Side-chain requirements of a minibinder against PhoR

PhoR is the sensor protein of the phosphate regulon in Enterobacteriaceae. The site addressed here is a helical surface where exposed hydrophobic side chains lie among polar and charged ones.

Target sequence: MVLTTEDGGIFWCNGLAQQVLGLRWPDDNGQNILNLLRYPEFTQYLKTRDFIRPLNLVLNTGRHLEIRVMPYTDQQLLMVARDVTQMHQLEGARRNFFANVSHELRTPLTVLQGYLEMMQEQPLEGATREKALHTMREQTHRMEGLVKQLLTLSKIEAAPALLLNERVDVPMMLRVVEREAQALSQQKHTFTFEVDARLSVLGNEEQLRSAISNLVYNAVNHTPAGTHITVRWQHVTHGAEFSVEDNGPGIAPEHIPRLTERFYRVDKARSRQTGGSGLGLRL

Starting binder, 94 residues: SEEREREEEELDRKVARNFLAFLFEIAVRRGNPELLRILREIEREADGEMSFEEFMILLFEKLMARGFSENQAIAYIAELLLEFIRRLMRRIER

Computed backbone of the complex, before any changes:
């Protein structure tokens, strides 16, 4: 963690920031972080002040950092950097492994396809047929083994995506979210939940709950006391729309409340942003 | 030989087309319009001349462009691929 003035003047950092960012405390007290982290991407990130999204930065050491910046007080910034190098290496390895398995599947699949075509034209008989079937069963087991290695690599979140047929009771989910948001707010916010009680969608309940909860809780956490928050769940021409709106001041995170394209055509939530690319929830 | 290589390339493209046809059938049967949209895009981009490996990679990229993580895309494709392999073997045994 690093605390700076709005123009990047460092006045505190912790031990982890020294290790990850190469800062030296207290030696760098009063230094400008833009002079110590000389990356155009970081300079532009501070200049545009689009802090809703983290900055992904690749250092000349080869480290991959995820940097988040948020207001700490009036005129002060809190910067949090995470080393995500290992996560990026794993993602690249997964893509390469997928490509390699796809390449290795070509040969056994073409063998099976060739046998299928040959047997459709001229049926095999006797020992020749049994040998061909044995070979094809071995190739099938080999292919299943290769594909199961992909599943083992990716097992963590795959099943939710494959269950897109699950009916999700969003009205019930929103009743739970309302109670949790009111508790989180500690009576500092007022809420309106405009929920079509008959409107459910197909998707994954846990992913949708996470996405909806994040949008609502971010509105509570990033708006001042006295803010009114309106949550809507309503039918639209091509599906369902989820939106979170607030009447808070201008530093609040960008709100892009929408469900994935698989469930509805999306109207972007109203946020106080000039650069809304405007994509909402994705499942 | 060159003749053998040409035959293997043709079988490879046939496997890709058969897998694409299988995925279209699954998308229709299970009522998955997003998958249908992806498959139509691939069909247009492939112009009928796609190897199995190229199809697999393009499908992976299309799923990620629609918001799938790498893990989600790999597992989604892997489950469908297992179904396809098992269908092929059942056809051969009959």
């Amino acid at each position: 963690m690093v605390l700076t003035t709005e123009d990047g003047g460092i006045f505190w950092c912790n031990g982890l920031a020294q290790q990850v960012l190469g800062l030296r405390w207290p030696d760098d007290n009063g230094q400008n972080i833009l002079n110590l982290l000389r990356y155009p991407e970081f300079t532009q990130y501070l200049k545009t002040r689009d802090f809703i999204r983290p900055l992904n930065l690749v250092l000349n050491t080869g480290r991959h950092l995820e940097i988040r910046v948020m207001p700490y007080t009036d005129q002060q910034l809190l910067m949090v950097a995470r080393d995500v190098t290992q996560m990026h290496q794993l993602e690249g390895a997964r893509r390469n492994f997928f490509a390699n398995v796809s390449h290795e599947l070509r040969t056994p699949l073409t063998v099976l396809q060739g046998y299928l075509e040959m047997m459709q034209e001229q049926p095999l008989e006797g020992a020749t047929r049994e040998k061909a079937l044995h070979t094809m069963r071995e190739q099938t087991h080999r292919m299943e083994g290769l594909v199961k290695q992909l599943l083992t690599l990716s097992k963590i979140e795959a099943a939710p995506a494959l269950l897109l047929n699950e009916r999700v009771d969003v009205p019930m989910m929103l009743r739970v979210v309302e109670r949790e948001a009111q508790a989180l707010s500690q009576q500092k916010h007022t809420f309106t939940f405009e929920v079509d009680a008959r409107l459910s969608v197909l998707g994954n309940e846990e992913q949708l709950r996470s996405a909806i909860s994040n949008l609502v809780y971010n509105a509570v956490n990033h708006t001042p006391a006295g803010t009114h928050i309106t949550v809507r769940w309503q039918h639209v021409t091509h599906g369902a729309e989820f939106s979170v709106e607030d009447n808070g001041p201008g530093i609040a995170p960008e709100h892009i409340p929408r469900l994935t394209e698989r469930f509805y055509r999306v109207d972007k939530a109203r946020s106080r942003q000039t650069g809304g690319s405007g994509l909402g929830l994705r499942l | 030989s060159e003749e053998r290589e040409r035959e293997e390339e043709e079988l490879d493209r046939k496997v890709a087309r058969n897998f694409l046809a299988f995925l279209f059938e699954i998308a229709v049967r299970r009522g998955n319009p997003e998958l249908l949209r992806i498959l139509r895009e691939i069909e247009r981009e492939a112009d009928g001349e796609m190897s199995f490996e190229e199809f697999m990679i393009l499908l992976f990229e299309k799923l990620m462009a629609r918001g799938f993580s790498e893990n989600q895309a790999i597992a989604y494709i892997a489950e469908l691929l297992l179904e396809f392999i098992r269908r092929l073997m059942r056809r051969i045994e009959r």

The binder's third and fourth helices initially cover PhoR Phe98, Leu105, Val147, Leu150 and Leu151, while its first helix lies along PhoR Arg106 to Glu117. All structures and effects described here come from computer prediction, not from measurement. Every substitution is in the binder, and each mutant is built from and compared with the best design so far.

1. Changing glutamate 53 to asparagine and methionine 56 to histidine has a negative predicted effect. In the binder's third helix, Glu53 hydrogen-bonds to PhoR His103, and Met56 rests against PhoR Phe98 and Ser102. The mutant cannot be placed reliably on the target. A shorter reach at 53 or greater polarity at 56 could be responsible.

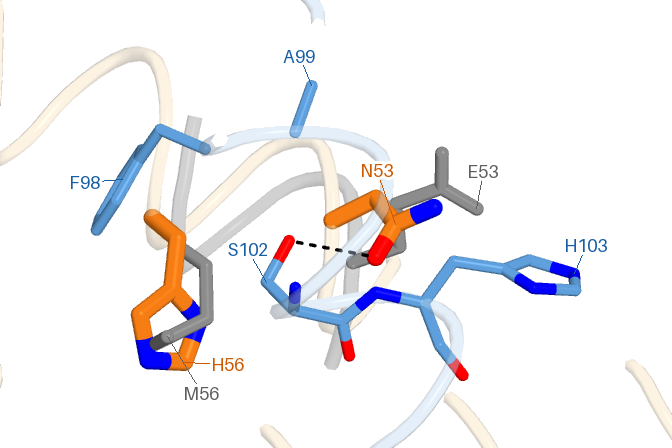
Glutamate 53 to asparagine and methionine 56 to histidine, with old side chains in gray, new ones in orange, and PhoR Phe98, Ala99, Ser102 and His103 in blue. The close-ups each come from a single predicted structure, whose polar contacts are dashed; only those that persist from model to model count as bonds in the text.

2. The combination of phenylalanine 55 to valine and alanine 75 to isoleucine is computed to be favorable, and both are carried forward. Position 55 has no lasting target contact in either form. In the fourth helix, Ala75 only grazes PhoR, whereas the larger Ile75 packs against its Ser154. Better filling may help, although the binder also shifts and contacts change elsewhere.

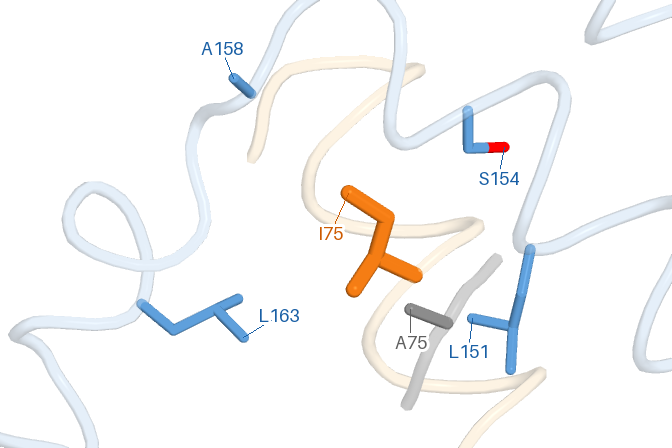
Alanine 75 to isoleucine, with PhoR Leu151, Ser154 and Ala158.

3. For isoleucine 77 to asparagine with leucine 88 to glycine, the predicted effect is negative. Asn77 still meets PhoR Phe98 but presents a polar amide to the aromatic ring. Gly88 gives up a light contact with PhoR Leu109 and Leu112, and may loosen the fourth helix. Binder Met56 and Leu82 also lose some packing.

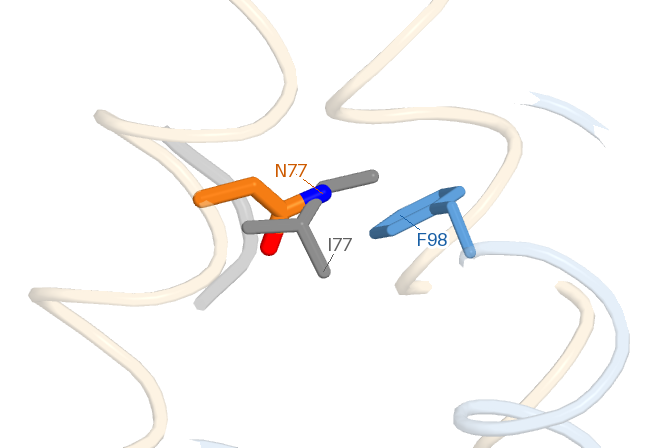
Isoleucine 77 to asparagine, with PhoR Phe98.

4. Phenylalanine 60 to aspartate, together with alanine 78 to phenylalanine, is computed to be roughly neutral and is not retained. Asp60 stays against PhoR Phe98 and adds a salt bridge to its Arg94. Phe78 keeps the alanine's contacts with PhoR Leu150 and Leu151 and also reaches Phe97 and Val101. As the binder shifts, however, its Leu11 and Lys14 lose packing, which may cancel these gains.

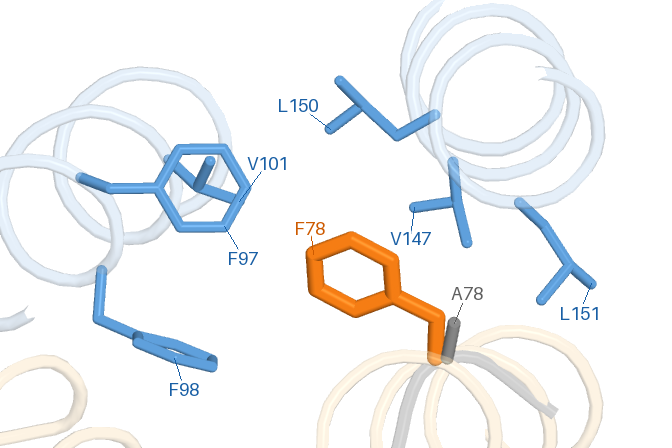
Alanine 78 to phenylalanine, with PhoR Phe97, Val101, Leu150 and Leu151, the old binder superimposed on the new pose.

5. A positive effect is predicted for arginine 30 to methionine with glutamate 79 to valine, and this mutant becomes the best design so far. Neither new side chain holds a target contact, and of the old pair only Glu79 brushes PhoR. The benefit may be indirect: the pose moves, bringing binder Met89 onto PhoR Met136 and Arg137, and binder Ile92 onto PhoR Leu116.

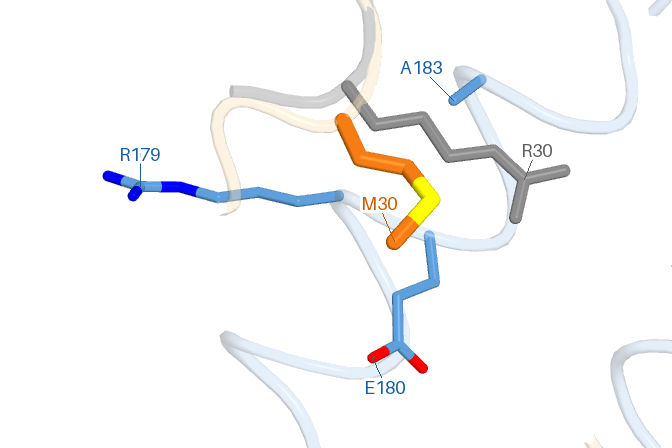
Arginine 30 to methionine, with PhoR Arg179, Glu180 and Ala183, the old binder superimposed on the new pose.

6. Asparagine 18 to serine and phenylalanine 60 to leucine together have little predicted effect, and the mutant is set aside. The shorter Ser18, in the first helix, loses the hydrogen bond to PhoR Gln113. Leu60 preserves hydrophobic contact with PhoR Phe98 but no longer reaches its Arg95. Either both losses are minor or the substitutions offset each other.

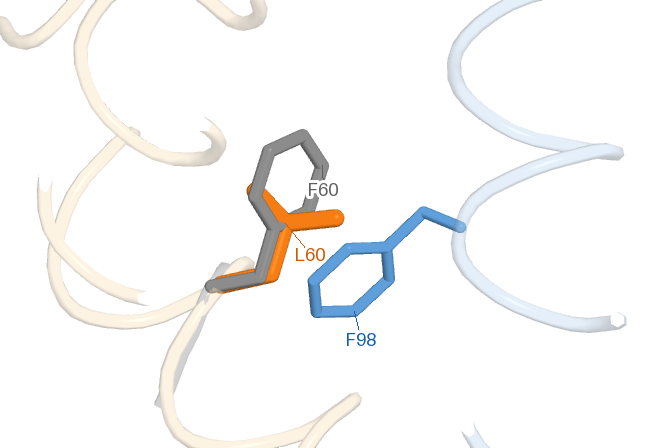
Phenylalanine 60 to leucine, with PhoR Phe98, the old binder superimposed on the new pose.

7. The mutant carrying glutamate 34 to aspartate and glutamine 72 to leucine is computed to be unfavorable. Neither position has a stable target contact before or after, so there is no direct explanation. The binder does move, and its Asp12 loses a salt bridge to PhoR Arg106.

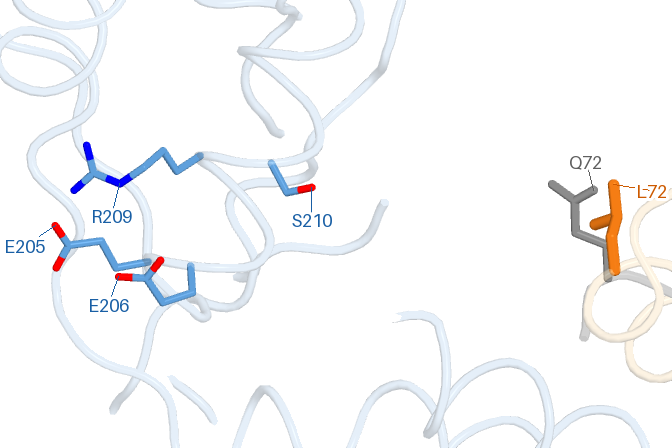
Glutamine 72 to leucine, with PhoR Glu205, Glu206, Arg209 and Ser210.

8. When phenylalanine 60 to leucine accompanies arginine 94 to glutamine, the predicted effect is negative. Leu60 again keeps PhoR Phe98 and releases Arg95. The binder's terminal residue 94 makes no persistent contact in either form, but neighboring Glu93 loses a backbone hydrogen bond to PhoR Arg129, suggesting a disturbed helix end.

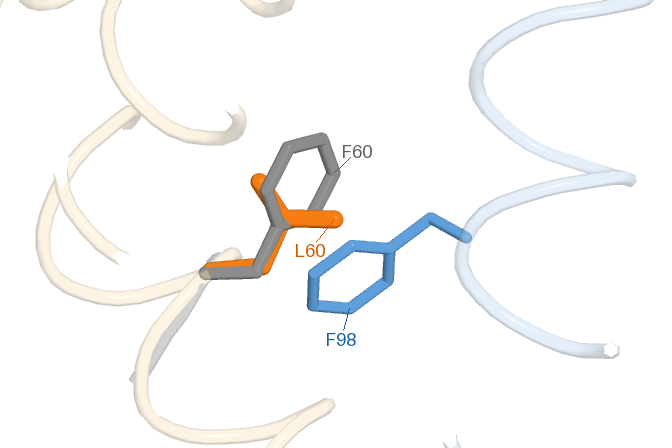
Phenylalanine 60 to leucine, with PhoR Phe98, the old binder superimposed on the new pose.

9. Substituting methionine 64 to tryptophan and arginine 90 to leucine is computed to be strongly unfavorable. Despite its bulk, Trp64 only skims PhoR Arg95, as the methionine does, and position 90 remains without a firm contact. The damage may lie in the altered pose, which takes binder Met89 off PhoR Met136 and Arg137, and binder Ile92 off PhoR Leu112.

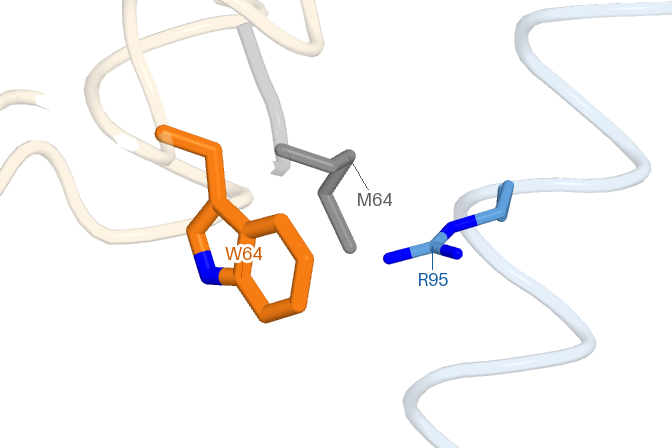
Methionine 64 to tryptophan, with PhoR Arg95.

10. Pairing phenylalanine 60 to leucine with glutamine 72 to leucine gives a positive predicted effect, and both enter the best design so far. Leu60 packs on PhoR Phe98 without the phenylalanine's contact to Arg95, and position 72 still has no regular partner. These contacts do not explain the gain. Each substitution also appears in an unfavorable mutant, so context seems to matter.

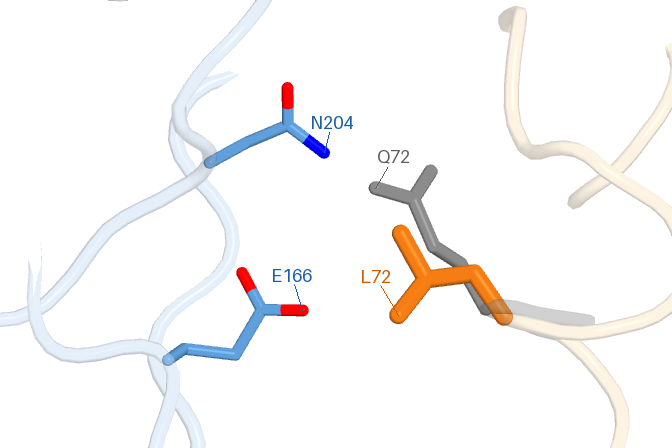
Glutamine 72 to leucine, with PhoR Glu166 and Asn204, the old binder superimposed on the new pose.

11. With glutamate 53 to tryptophan and isoleucine 75 to valine, the predicted effect is strongly negative. Trp53 still lies against PhoR Ser102 and His103 but lacks the carboxylate's hydrogen bond to the histidine. The smaller Val75 keeps PhoR Leu151 and loses Ser154, and the binder shifts. Read alongside mutants 1 and 2, this suggests a preference for glutamate at 53 and isoleucine at 75, though neither is tested alone.

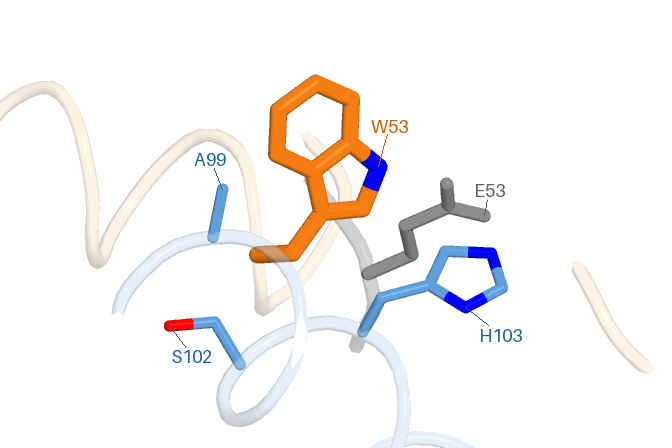
Glutamate 53 to tryptophan, with PhoR Ala99, Ser102 and His103.

12. Glutamate 34 to aspartate, combined with asparagine 71 to leucine, is computed to be highly unfavorable. Position 34 again makes no lasting contact. Asn71, early in the fourth helix, hydrogen-bonds to both the side chain and backbone of PhoR Ser154. Leucine packs there and on PhoR Leu90 but cannot form these bonds, and binder Glu70 loses its salt bridge to PhoR Arg95. Lost polar anchoring is a plausible cause, although Asp34 also occurs in unfavorable mutant 7.

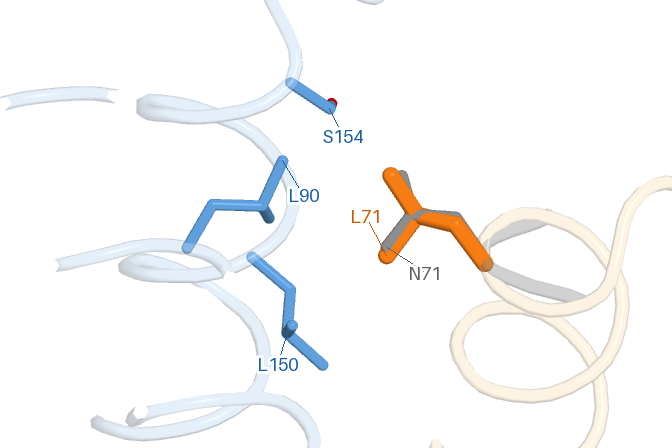
Asparagine 71 to leucine, with PhoR Leu90, Leu150 and Ser154, the old binder superimposed on the new pose.

13. Leucine 35 to proline and methionine 89 to proline produce a large negative predicted effect. Position 35, in the second helix, does not engage the target. Met89 spans PhoR Met136, Arg137 and Thr140, of which Pro89 retains only Thr140. Proline also lacks the backbone amide hydrogen that a helix uses, so either substitution could distort the binder.

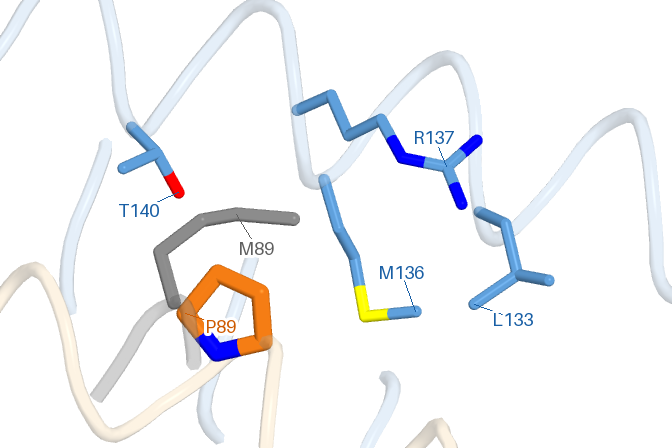
Methionine 89 to proline, with PhoR Leu133, Met136, Arg137 and Thr140.

14. The predicted effect of aspartate 12 to glutamate with glycine 31 to alanine is essentially neutral, and neither is kept. Glu12 preserves the salt bridge to PhoR Arg106, while its packing moves from that arginine to PhoR Thr110. Ala31, in a loop, adds only a glancing contact. Either acid seems able to serve at 12.

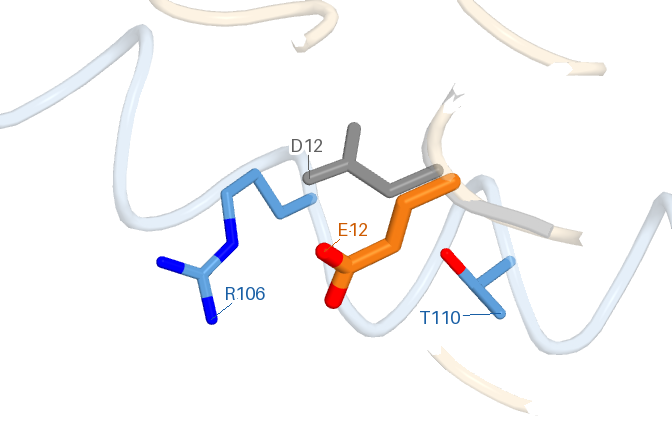
Aspartate 12 to glutamate, with PhoR Arg106 and Thr110, the old binder superimposed on the new pose.

15. Valine 79 to leucine with methionine 89 to leucine is computed to be strongly unfavorable. Both residues at 79 merely brush PhoR Leu151. Leu89, like proline, holds PhoR Thr140 but misses Met136 and Arg137, and binder Ile92 loses PhoR Leu112 and Tyr115. Because leucine suits helices, the shared loss suggests that methionine's long, flexible reach matters.

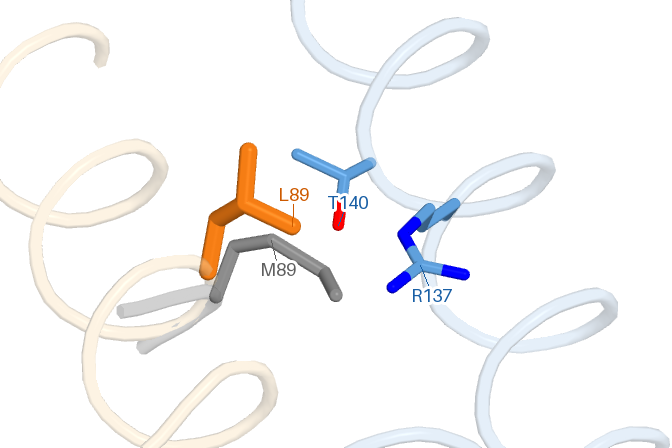
Methionine 89 to leucine, with PhoR Arg137 and Thr140, the old binder superimposed on the new pose.

The best design overall is mutant 10, which carries Met30, Val55, Leu60, Leu72, Ile75 and Val79. It is computed to be far more favorable than the starting binder, and its interface is predicted with confidence.

Final sequence: SEEREREEEELDRKVARNFLAFLFEIAVRMGNPELLRILREIEREADGEMSFEEVMILLLEKLMARGFSENLAIIYIAVLLLEFIRRLMRRIER

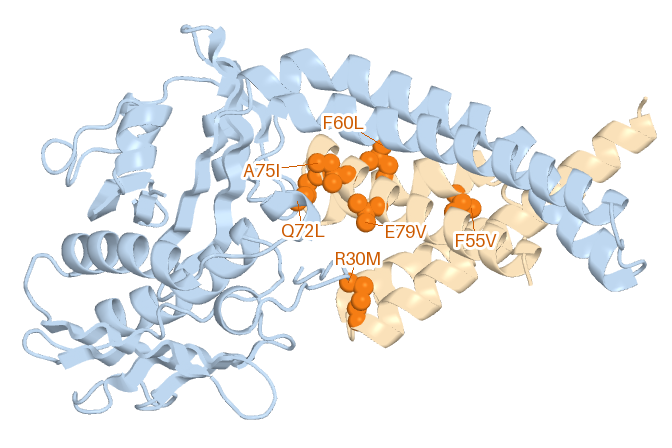
The final complex, with PhoR in pale blue, the binder in pale orange, and side chains that differ from the start as orange spheres.

Against PhoR, the predictions favor a hydrophobic center with polar anchors around it. Binder Met56, Leu60, Ile74 and Ile77 cover PhoR Phe98, and binder Ile75 fills the surface at PhoR Leu151 and Ser154. Further along the fourth helix, a long, unbranched Met89 reaches PhoR Met136, Arg137 and Thr140, while binder Ile92 packs against PhoR Leu112 and Leu116. The favored anchors are a glutamate at 53 for PhoR His103, an asparagine at 71 for PhoR Ser154, and an acid at 12 for PhoR Arg106.

The predictions argue against polar residues at 56 and 77, hydrophobic replacements at 53 and 71, shorter side chains at 89, and proline or glycine within the helices. Because every mutant combines substitutions, these preferences remain inferences about individual positions.